The binder covers a largely helical surface of 30S ribosomal protein S3ae, where aromatic and aliphatic side chains lie among charged ones. It is a 65-residue minibinder that meets this surface with its first and third helices. All structures and binding outcomes here are computed predictions, not measurements.

Target sequence: MRKGIGKLKKEFEIKLPRLFDEKIIGKTFVDKPKKIIGRKLIIYARDIWENTQKYYYKFAFKINEVKENEALVEFVGHEIARAFISKNVKRHSTRIGLYIKGNTRDGIMLVLKPIVITTKKVKTSIARSIRNEMKKFLELYISENNIDKIIRDIISDDLQRYLKKSLNIIYSISIVEIRKSEVKS

Starting binder: QYFDPGKLFDTFIDFLREFRKARKAGDQEKIKKYRDLMLAVYNQAKDTGSEDYPFIKVPVRMDLQ

In silico complex, binder last:
């Protein structure tokens, strides 16, 4: 009778980046550490922070480094739950979404998919003005800031709050969110 | 002039609203006035290292360039 003598799996704790409080979110077991580099993970905000206001966020990470007993990950993107969008869109409002792609100040190609919901339904001309303002604001914002700053501003809701204040010049806004982000290679 | 450090972005947005109205109306005196006020808020945010500065910088590039 032959057992699996010769190769033993080693335990590695999966550690999130500093932006996520370096939280240990689980364990993985492999016989060769190099096999887990490049592996992707989906972690829900509720599993990182117990009482977060961003409970509807899920984050994508990729293992990029293995040290001793730790697998370190890098941020790849986020997405919000579809139910958040449908729950918060009122019958008499206008939903405006965009696809924004740009290089950050530190040279990272970033895709953002913002969404804005007006307090009431608006004419096409007003929707166009809001869309143009969103596009200009976010393209410049991405080009002027490093990736880590942008992610921090999304998680903290700072980006959404400043954008909402700017868009309120045009029309009253109910919700500003970044429904998806993606770091491109 | 010195603005409330806790409300730099809100103050900037108030001036931007007036600047855009003036531009639409062709009121050259108010255009100059609110451009100067917006730049004063921008410079204070920059010089004091305000957390609002990265966000004030964006509309300065959009509207004043």
């Amino acid at each position: 009778m032959r057992k699996g003598i010769g190769k033993l799996k080693k335990e590695f704790e999966i550690k999130l980046p500093r932006l996520f409080d370096e939280k240990i979110i689980g364990k993985t077991f492999v016989d060769k550490p190099k096999k887990i580099i490049g592996r992707k993970l989906i972690i829900y905000a509720r599993d990182i922070w117990e009482n977060t206001q961003k409970y509807y966020y899920k984050f994508a990470f990729k293992i990029n480094e293995v040290k001793e007993n730790e697998a370190l990950v890098e941020f790849v993107g986020h997405e919000i739950a579809r139910a958040f969008i449908s729950k918060n869109v009122k019958r008499h409002s206008t939903r405006i979404g965009l696809y924004i792609k740009g290089n950050t100040r530190d040279g990272i190609m970033l895709v953002l998919k913002p969404i804005v919901i007006t307090t009431k339904k608006v004419k096409t001309s007003i929707a166009r003005s809001i869309r143009n303002e969103m596009k200009k604001f976010l393209e410049l914002y991405i080009s002027e800031n490093n990736i880590d700053k942008i992610i921090r501003d999304i998680i903290s809701d700072d980006l959404q709050r400043y954008l909402k204040k700017s868009l309120n010049i045009i029309y009253s806004i109910s919700i500003v969110e970044i429904r998806k982000s993606e770091v491109k290679s | 002039q010195y603005f409330d450090p806790g409300k730099l972005f809100d103050t900037f947005i108030d001036f931007l609203r007036e600047f855009r109205k003036a531009r639409k109306a062709g009121d050259q005196e108010k255009i100059k006035k609110y451009r100067d006020l917006m730049l004063a808020v921008y410079n204070q945010a920059k010089d004091t290292g305000s957390e609002d500065y990265p966000f004030i910088k964006v509309p300065v590039r959009m509207d004043l360039q």

Residues numbered up to 65 below belong to the binder, and those above 100 to the target. Each mutant is made from, and compared with, the best design so far, called the incumbent.

## Mutant 1: D52Y/M62R

Our model suggests that D52Y/M62R severely hinders recognition of the target. In the incumbent's third helix, Asp52 hydrogen-bonds to Tyr162, and Met62 lies against Lys136, Phe137 and Leu140. The mutant cannot be placed reliably, so its contacts are unknown. A bulky ring at 52 or a charge in the mostly nonpolar site at 62 could be responsible.

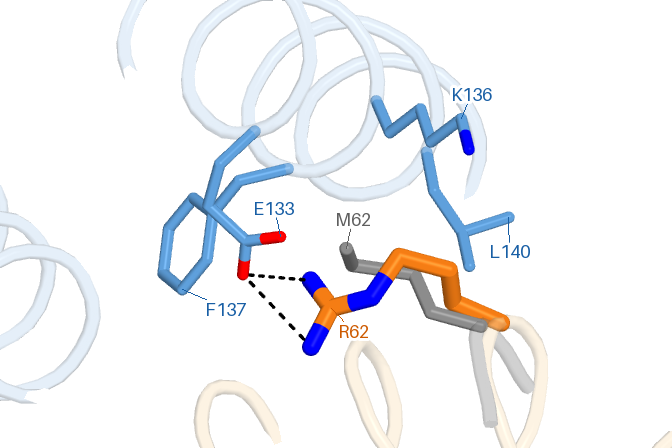
M62R near Glu133, Lys136, Phe137 and Leu140, with the old side chain gray, the new one orange and target residues blue. The close-ups each come from a single predicted structure, whose polar contacts are dashed; the text follows the consensus of the predictions, so the two can differ.

## Mutant 2: D52E/F55H

Consider D52E/F55H. Relative to the incumbent, predicted affinity is sharply lowered, and no dependable bound structure emerges. Phe55, in the third helix, normally nestles among Tyr141, Asp153, Asp158, Leu159 and Tyr162. The smaller, more polar histidine may fill this site poorly, although the longer acid at 52 is not tested separately.

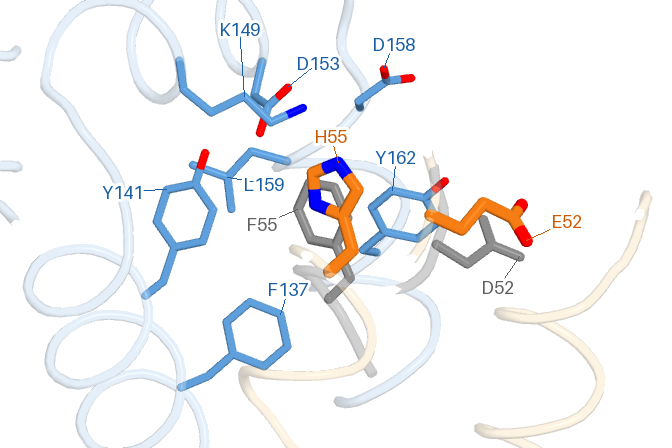
F55H and D52E with Tyr141, Asp153, Leu159 and Tyr162.

## Mutant 3: I13L/R17K

I13L/R17K is predicted to render the binder less potent at binding the target. Both original first-helix residues rest against Ile169. Leu13 keeps that contact and also reaches Lys165 and Ser166, while Lys17 only grazes Ile169. The wider reach at 13 may not compensate for the looser fit at 17.

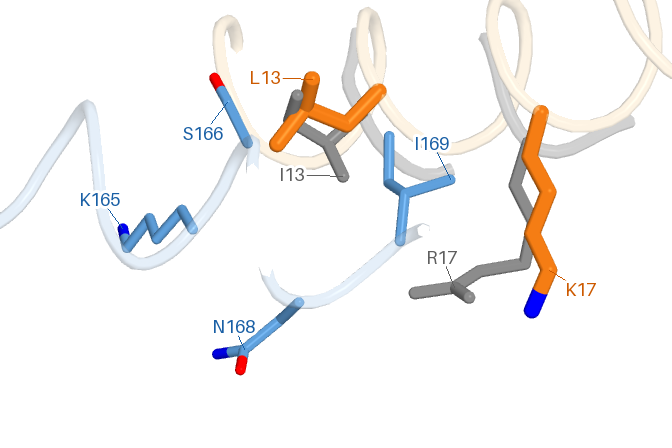
I13L and R17K beside Lys165, Ser166 and Ile169.

## Mutant 4: F9L/R17F

Judged against the incumbent, F9L/R17F confers greatly diminished binding in the model. It removes the first-helix ring that meets Tyr162 and Lys165, and puts a rigid ring where flexible Arg17 meets Ile169. Either might unseat the helix, but the mutant's placement is too uncertain to tell.

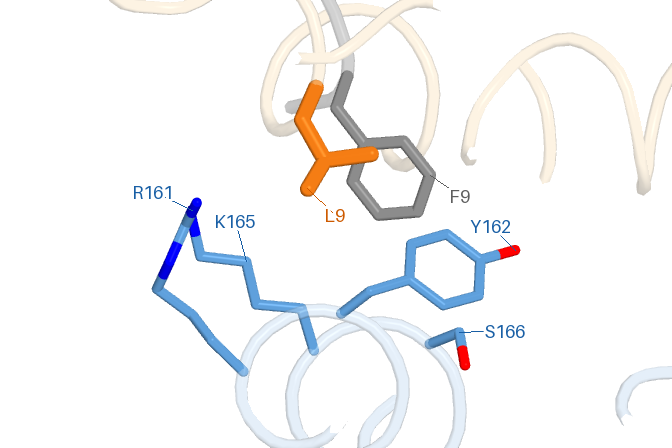
F9L near Arg161, Tyr162, Lys165 and Ser166.

## Mutant 5: E51D/P54G

Checked in silico, E51D/P54G looks about even with the incumbent, which is retained. Loop residue Glu51 only brushes Tyr162, and Pro54 in the third helix leans on Lys149. Neither replacement touches the target consistently, suggesting that these contacts contribute little.

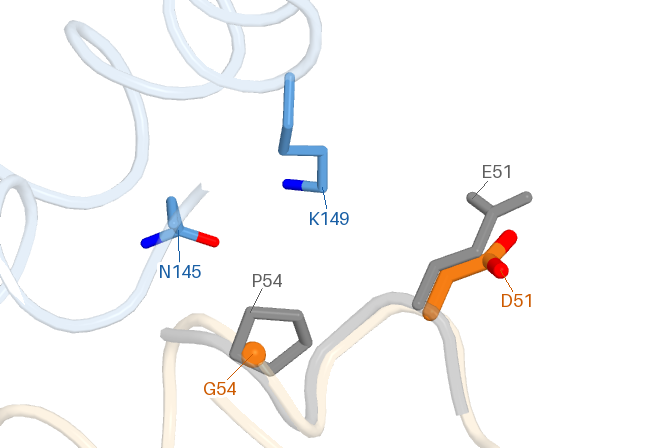
P54G and E51D, with Asn145 and Lys149 shown.

## Mutant 6: L16A/F55Y

Our model suggests that L16A/F55Y strongly hinders recognition. Shortening Leu16 in the first helix leaves it almost out of reach of Ile169. Tyr55 hydrogen-bonds to Asp153 and keeps Tyr141 and Tyr162, but loses Asp158 and Leu159. Arg20 replaces Arg17 against Ile169, and Met62 leaves Leu140. Poorer nonpolar packing on both helices plausibly outweighs the new hydrogen bond.

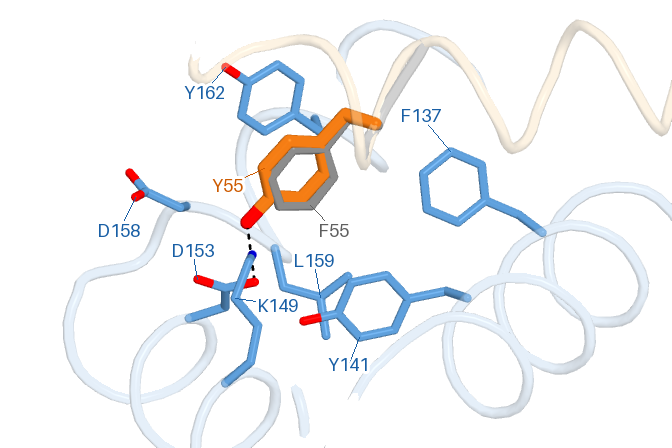
F55Y among Tyr141, Asp153, Leu159 and Tyr162.

## Mutant 7: R61Y/M62Y

Consider R61Y/M62Y, for which computed affinity falls far below the incumbent's. In the third helix, Tyr61 keeps Leu140 but gives up the arginine's packing and salt bridge with Glu144. Tyr62 keeps Lys136 and Leu140 but loses Phe137. Adjacent rigid rings may follow this surface less well than the flexible chains they replace.

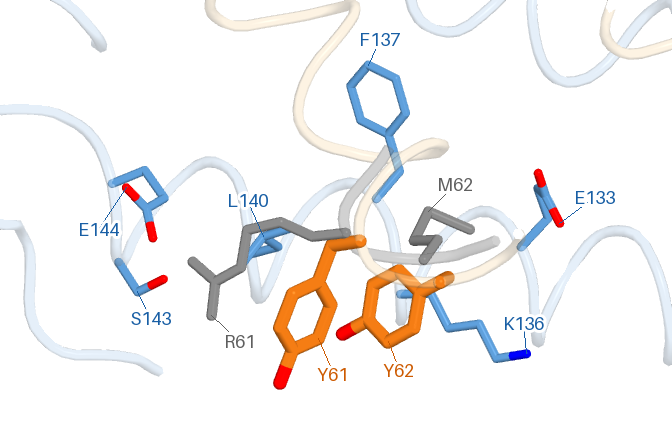
M62Y and R61Y facing Lys136, Phe137, Leu140 and Glu144.

## Mutant 8: E51K/F55Y

E51K/F55Y renders the binder less potent, by prediction. Lys51, like the glutamate, only skims Tyr162. Tyr55 again hydrogen-bonds to Asp153 and loses Asp158, this time keeping Leu159, while Pro54 parts from Lys149. The added hydroxyl may shift the helix, but its effect cannot be separated from the charge reversal.

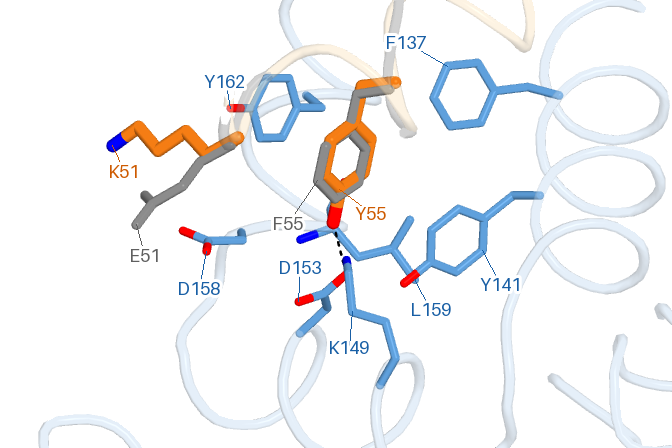
F55Y and E51K with Tyr141, Asp153, Leu159 and Tyr162.

## Mutant 9: D10E/E51L

Judged against the incumbent, D10E/E51L is expected to confer much weaker binding. Asp10 in the first helix forms a salt bridge with Lys165. Glutamate preserves the charge but lengthens the reach, while Leu51 makes a loop position hydrophobic. No credible complex is obtained, leaving the cause unresolved.

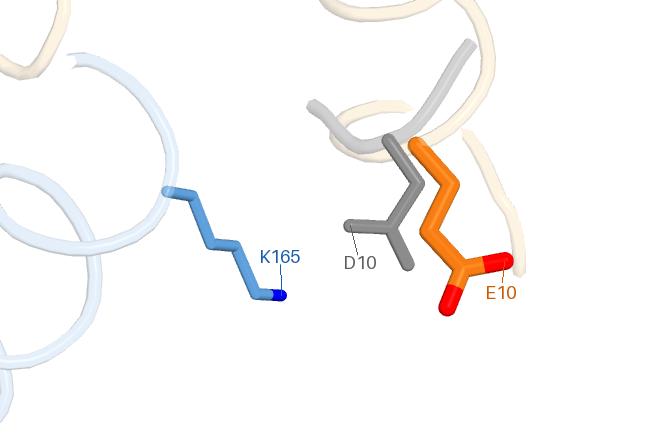
D10E beside Lys165, with the mutant laid onto the earlier design's pose.

## Mutant 10: R20W/P54R

Checked in silico, R20W/P54R looks like a downgrade. Trp20 forfeits the first helix's salt bridge to Glu133 and scarcely reaches that residue. Arg54 gains salt bridges with Asp153 and Asp158 but sits against positively charged Lys149. Lys57 gains a hydrogen bond to the Glu144 backbone while nearing Arg105. The lost bridge and new repulsions may outweigh these gains.

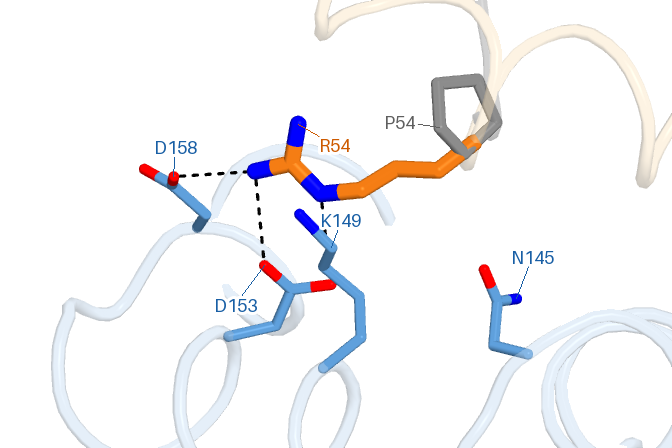
P54R near Asn145, Lys149, Asp153 and Asp158.

## Mutant 11: Y2K/E51K

Our model suggests that Y2K/E51K enhances recognition, and it becomes the incumbent. Loop position 2 has no lasting target contact before or after. Lys51 trades a faint touch on Tyr162 for proximity to the like-charged Arg161, and Pro54 loses Lys149. These contacts do not explain the gain.

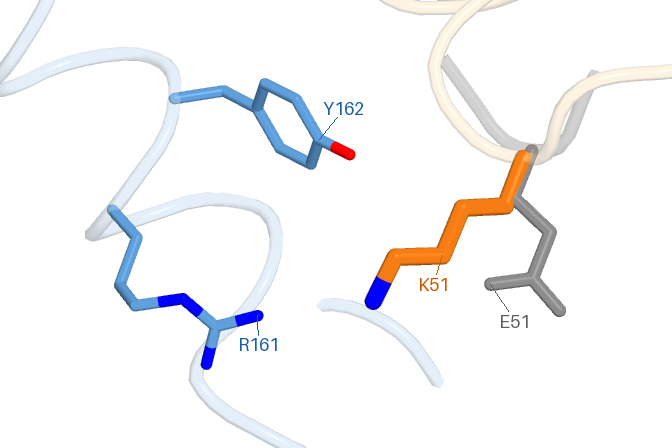
E51K near Arg161 and Tyr162.

## Mutant 12: R23K/P59L

Consider R23K/P59L. Predicted affinity is greatly raised, and both substitutions are carried forward. Position 23, in the first helix, stays clear of the target. In the third helix, Pro59 hardly reaches Phe137, whereas Leu59 packs against it and Ser166. Lys51 now forms a salt bridge with Asp158, Phe55 exchanges Asp158 for Phe137, and Met62 leaves Leu140.

Leucine offers more nonpolar surface and restores the backbone hydrogen-bond donor that proline lacks, which may steady the helix. It is the likelier source of the gain, though no mutant isolates it.

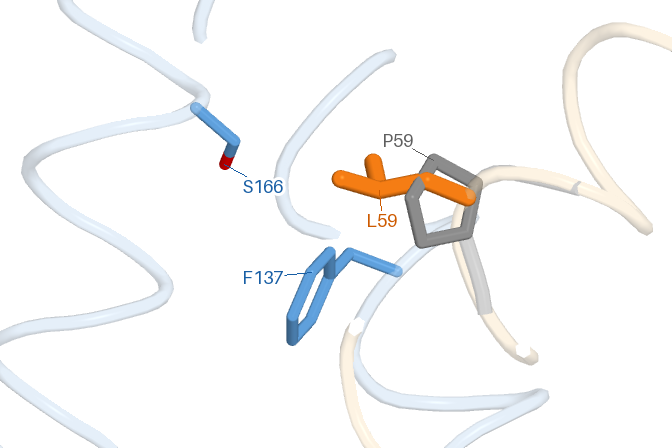
P59L beside Phe137 and Ser166.

## Mutant 13: F9L/L59F

F9L/L59F renders the binder less potent in the model. Leu9 keeps Tyr162 but loses Lys165, while Phe59 meets the same Phe137 and Ser166 as leucine. The Lys51 bridge to Asp158 disappears, as does a contact between Met62 and Glu133. Both mutants carrying F9L fare poorly, consistent with a preference for a ring at 9, although each has a second substitution.

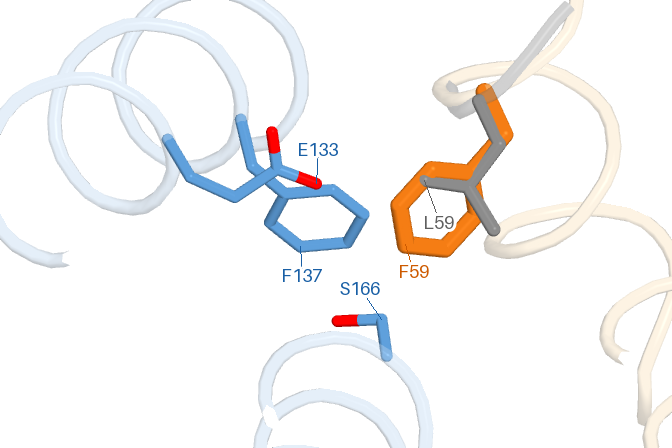
L59F near Glu133, Phe137 and Ser166.

## Mutant 14: F9Y/D52E

Judged against the incumbent, F9Y/D52E confers no clear change in predicted binding and is not adopted. Tyr9 preserves the ring's packing and adds a hydrogen bond to the Tyr162 backbone, while Glu52 engages Tyr162 as aspartate does. Phe55 trades Phe137 for Asp158, and Lys57 and Leu59 lose packing with Glu144 and Ser166, respectively. The tolerance of Glu52 here points toward histidine as the problem in mutant 2.

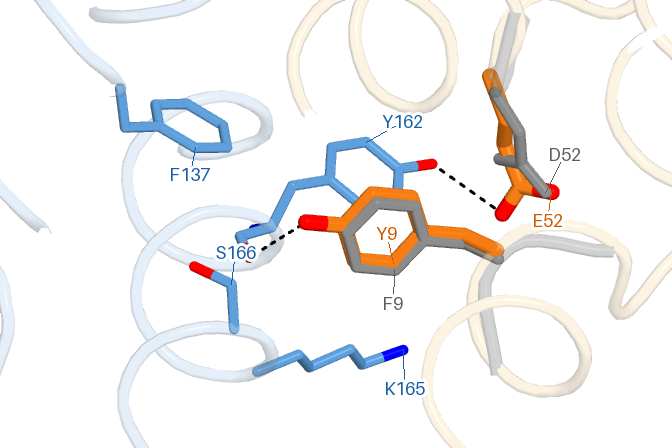
F9Y and D52E with Phe137, Tyr162, Lys165 and Ser166.

## Mutant 15: K51Y/R61L

Checked in silico, K51Y/R61L looks like a wash, so the incumbent stands. Tyr51 sheds both the attraction to Asp158 and the repulsion from Arg161. Leu61 packs against Leu140 and Glu144 without a salt bridge. Met62 regains Leu140, while Phe55 loses Phe137 and Lys57 loses its packing with Glu144. Neither surrendered salt bridge appears essential.

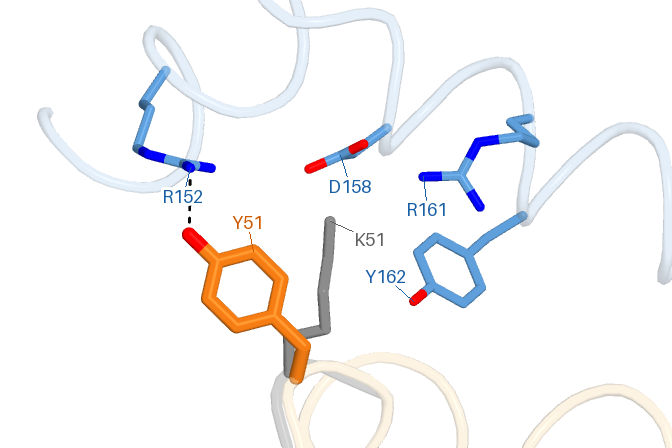
K51Y near Arg152, Asp158, Arg161 and Tyr162.

## Mutant 16: K2Y/F55Y

Our model suggests that K2Y/F55Y has little effect on recognition, and it is set aside. Restored Tyr2 remains away from the target. Tyr55 keeps its packing with Phe137, Tyr141, Leu159 and Tyr162 and hydrogen-bonds to Tyr141 and Asp153, while Lys57 loses its packing with Glu144 and Leu59 loses Ser166. Tyrosine seems tolerable in this background, but none of the mutants carrying it at 55 comes out ahead.

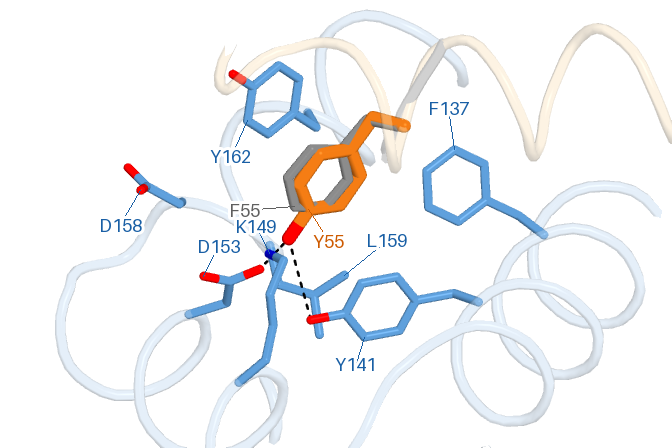
F55Y among Phe137, Tyr141, Asp153, Leu159 and Tyr162.

## Mutant 17: F55W/R61L

Consider F55W/R61L. Computed affinity is neither appreciably raised nor lowered, and the incumbent stays. Trp55 keeps the phenylalanine's neighbors and adds Asp158, while Leu61 again preserves packing without the salt bridge. Met62 gains Leu140 as Val58 loses it, the Lys51 bridge breaks, and Lys57 draws away from Glu144. The site apparently accommodates a larger ring without a net benefit.

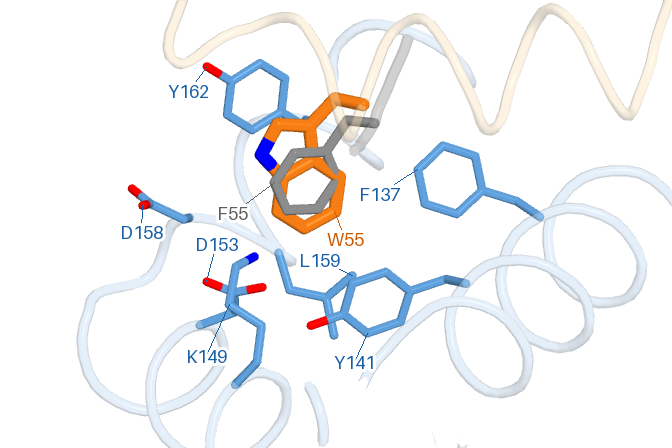
F55W among Phe137, Tyr141, Asp153, Asp158, Leu159 and Tyr162.

## Mutant 18: I13V/R61N

I13V/R61N renders the binder neither more nor less potent by prediction, and is not kept. Val13 retains Ile169 but loses Ser166, which Ile13 reaches in the incumbent. Asn61 keeps Leu140 and replaces the Glu144 salt bridge with a hydrogen bond, while Met62 regains Leu140. Both smaller side chains seem to preserve what matters.

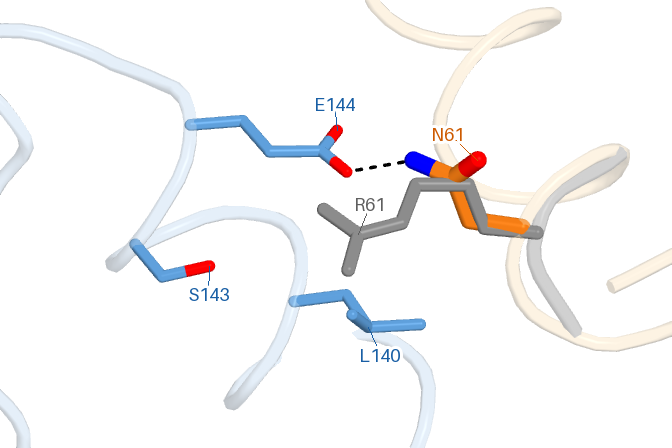
R61N beside Leu140, Ser143 and Glu144.

## The resulting design

The best design is mutant 12, carrying Y2K/R23K/E51K/P59L. It is predicted to bind far better than the starting design, and its interface is modeled with confidence.

Final sequence: QKFDPGKLFDTFIDFLREFRKAKKAGDQEKIKKYRDLMLAVYNQAKDTGSKDYPFIKVLVRMDLQ

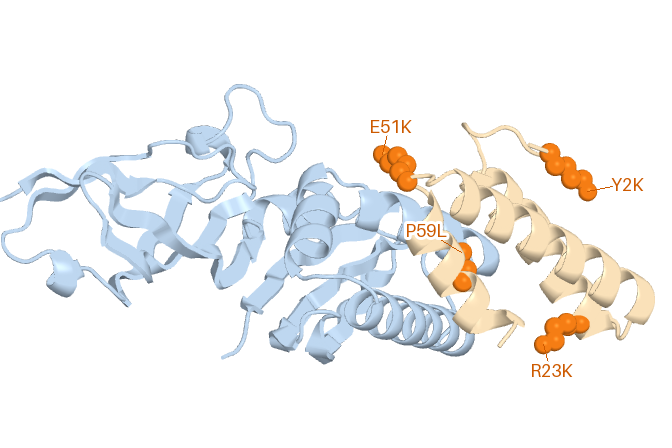
The final complex, with the target pale blue, the binder pale orange and side chains that differ from the start as orange spheres.

The predictions favor a nonpolar third-helix face over the target's Phe137, Leu140, Tyr141, Leu159 and Tyr162. It is built from a large aromatic at binder position 55, where phenylalanine suffices, together with Val58, Leu59 and Met62. On the first helix, they favor an aromatic at 9 against Tyr162 and Lys165, with isoleucine or valine at 13, Leu16 and Arg17 covering Ile169.

Around this core, the favored design pairs Asp10 with Lys165, Arg20 with Glu133, and an acid at 52 with Tyr162. Position 61 accepts arginine, leucine or asparagine, all of which reach both Leu140 and Glu144, and 51 accepts lysine or tyrosine. Added salt bridges or hydrogen bonds do not reliably improve predicted binding.

The predictions disfavor proline at 59, leucine at 9, alanine at 16, histidine at 55, tryptophan at 20 combined with arginine at 54, and paired tyrosines at 61 and 62. Because every substitution is tested alongside another, these preferences remain inferences.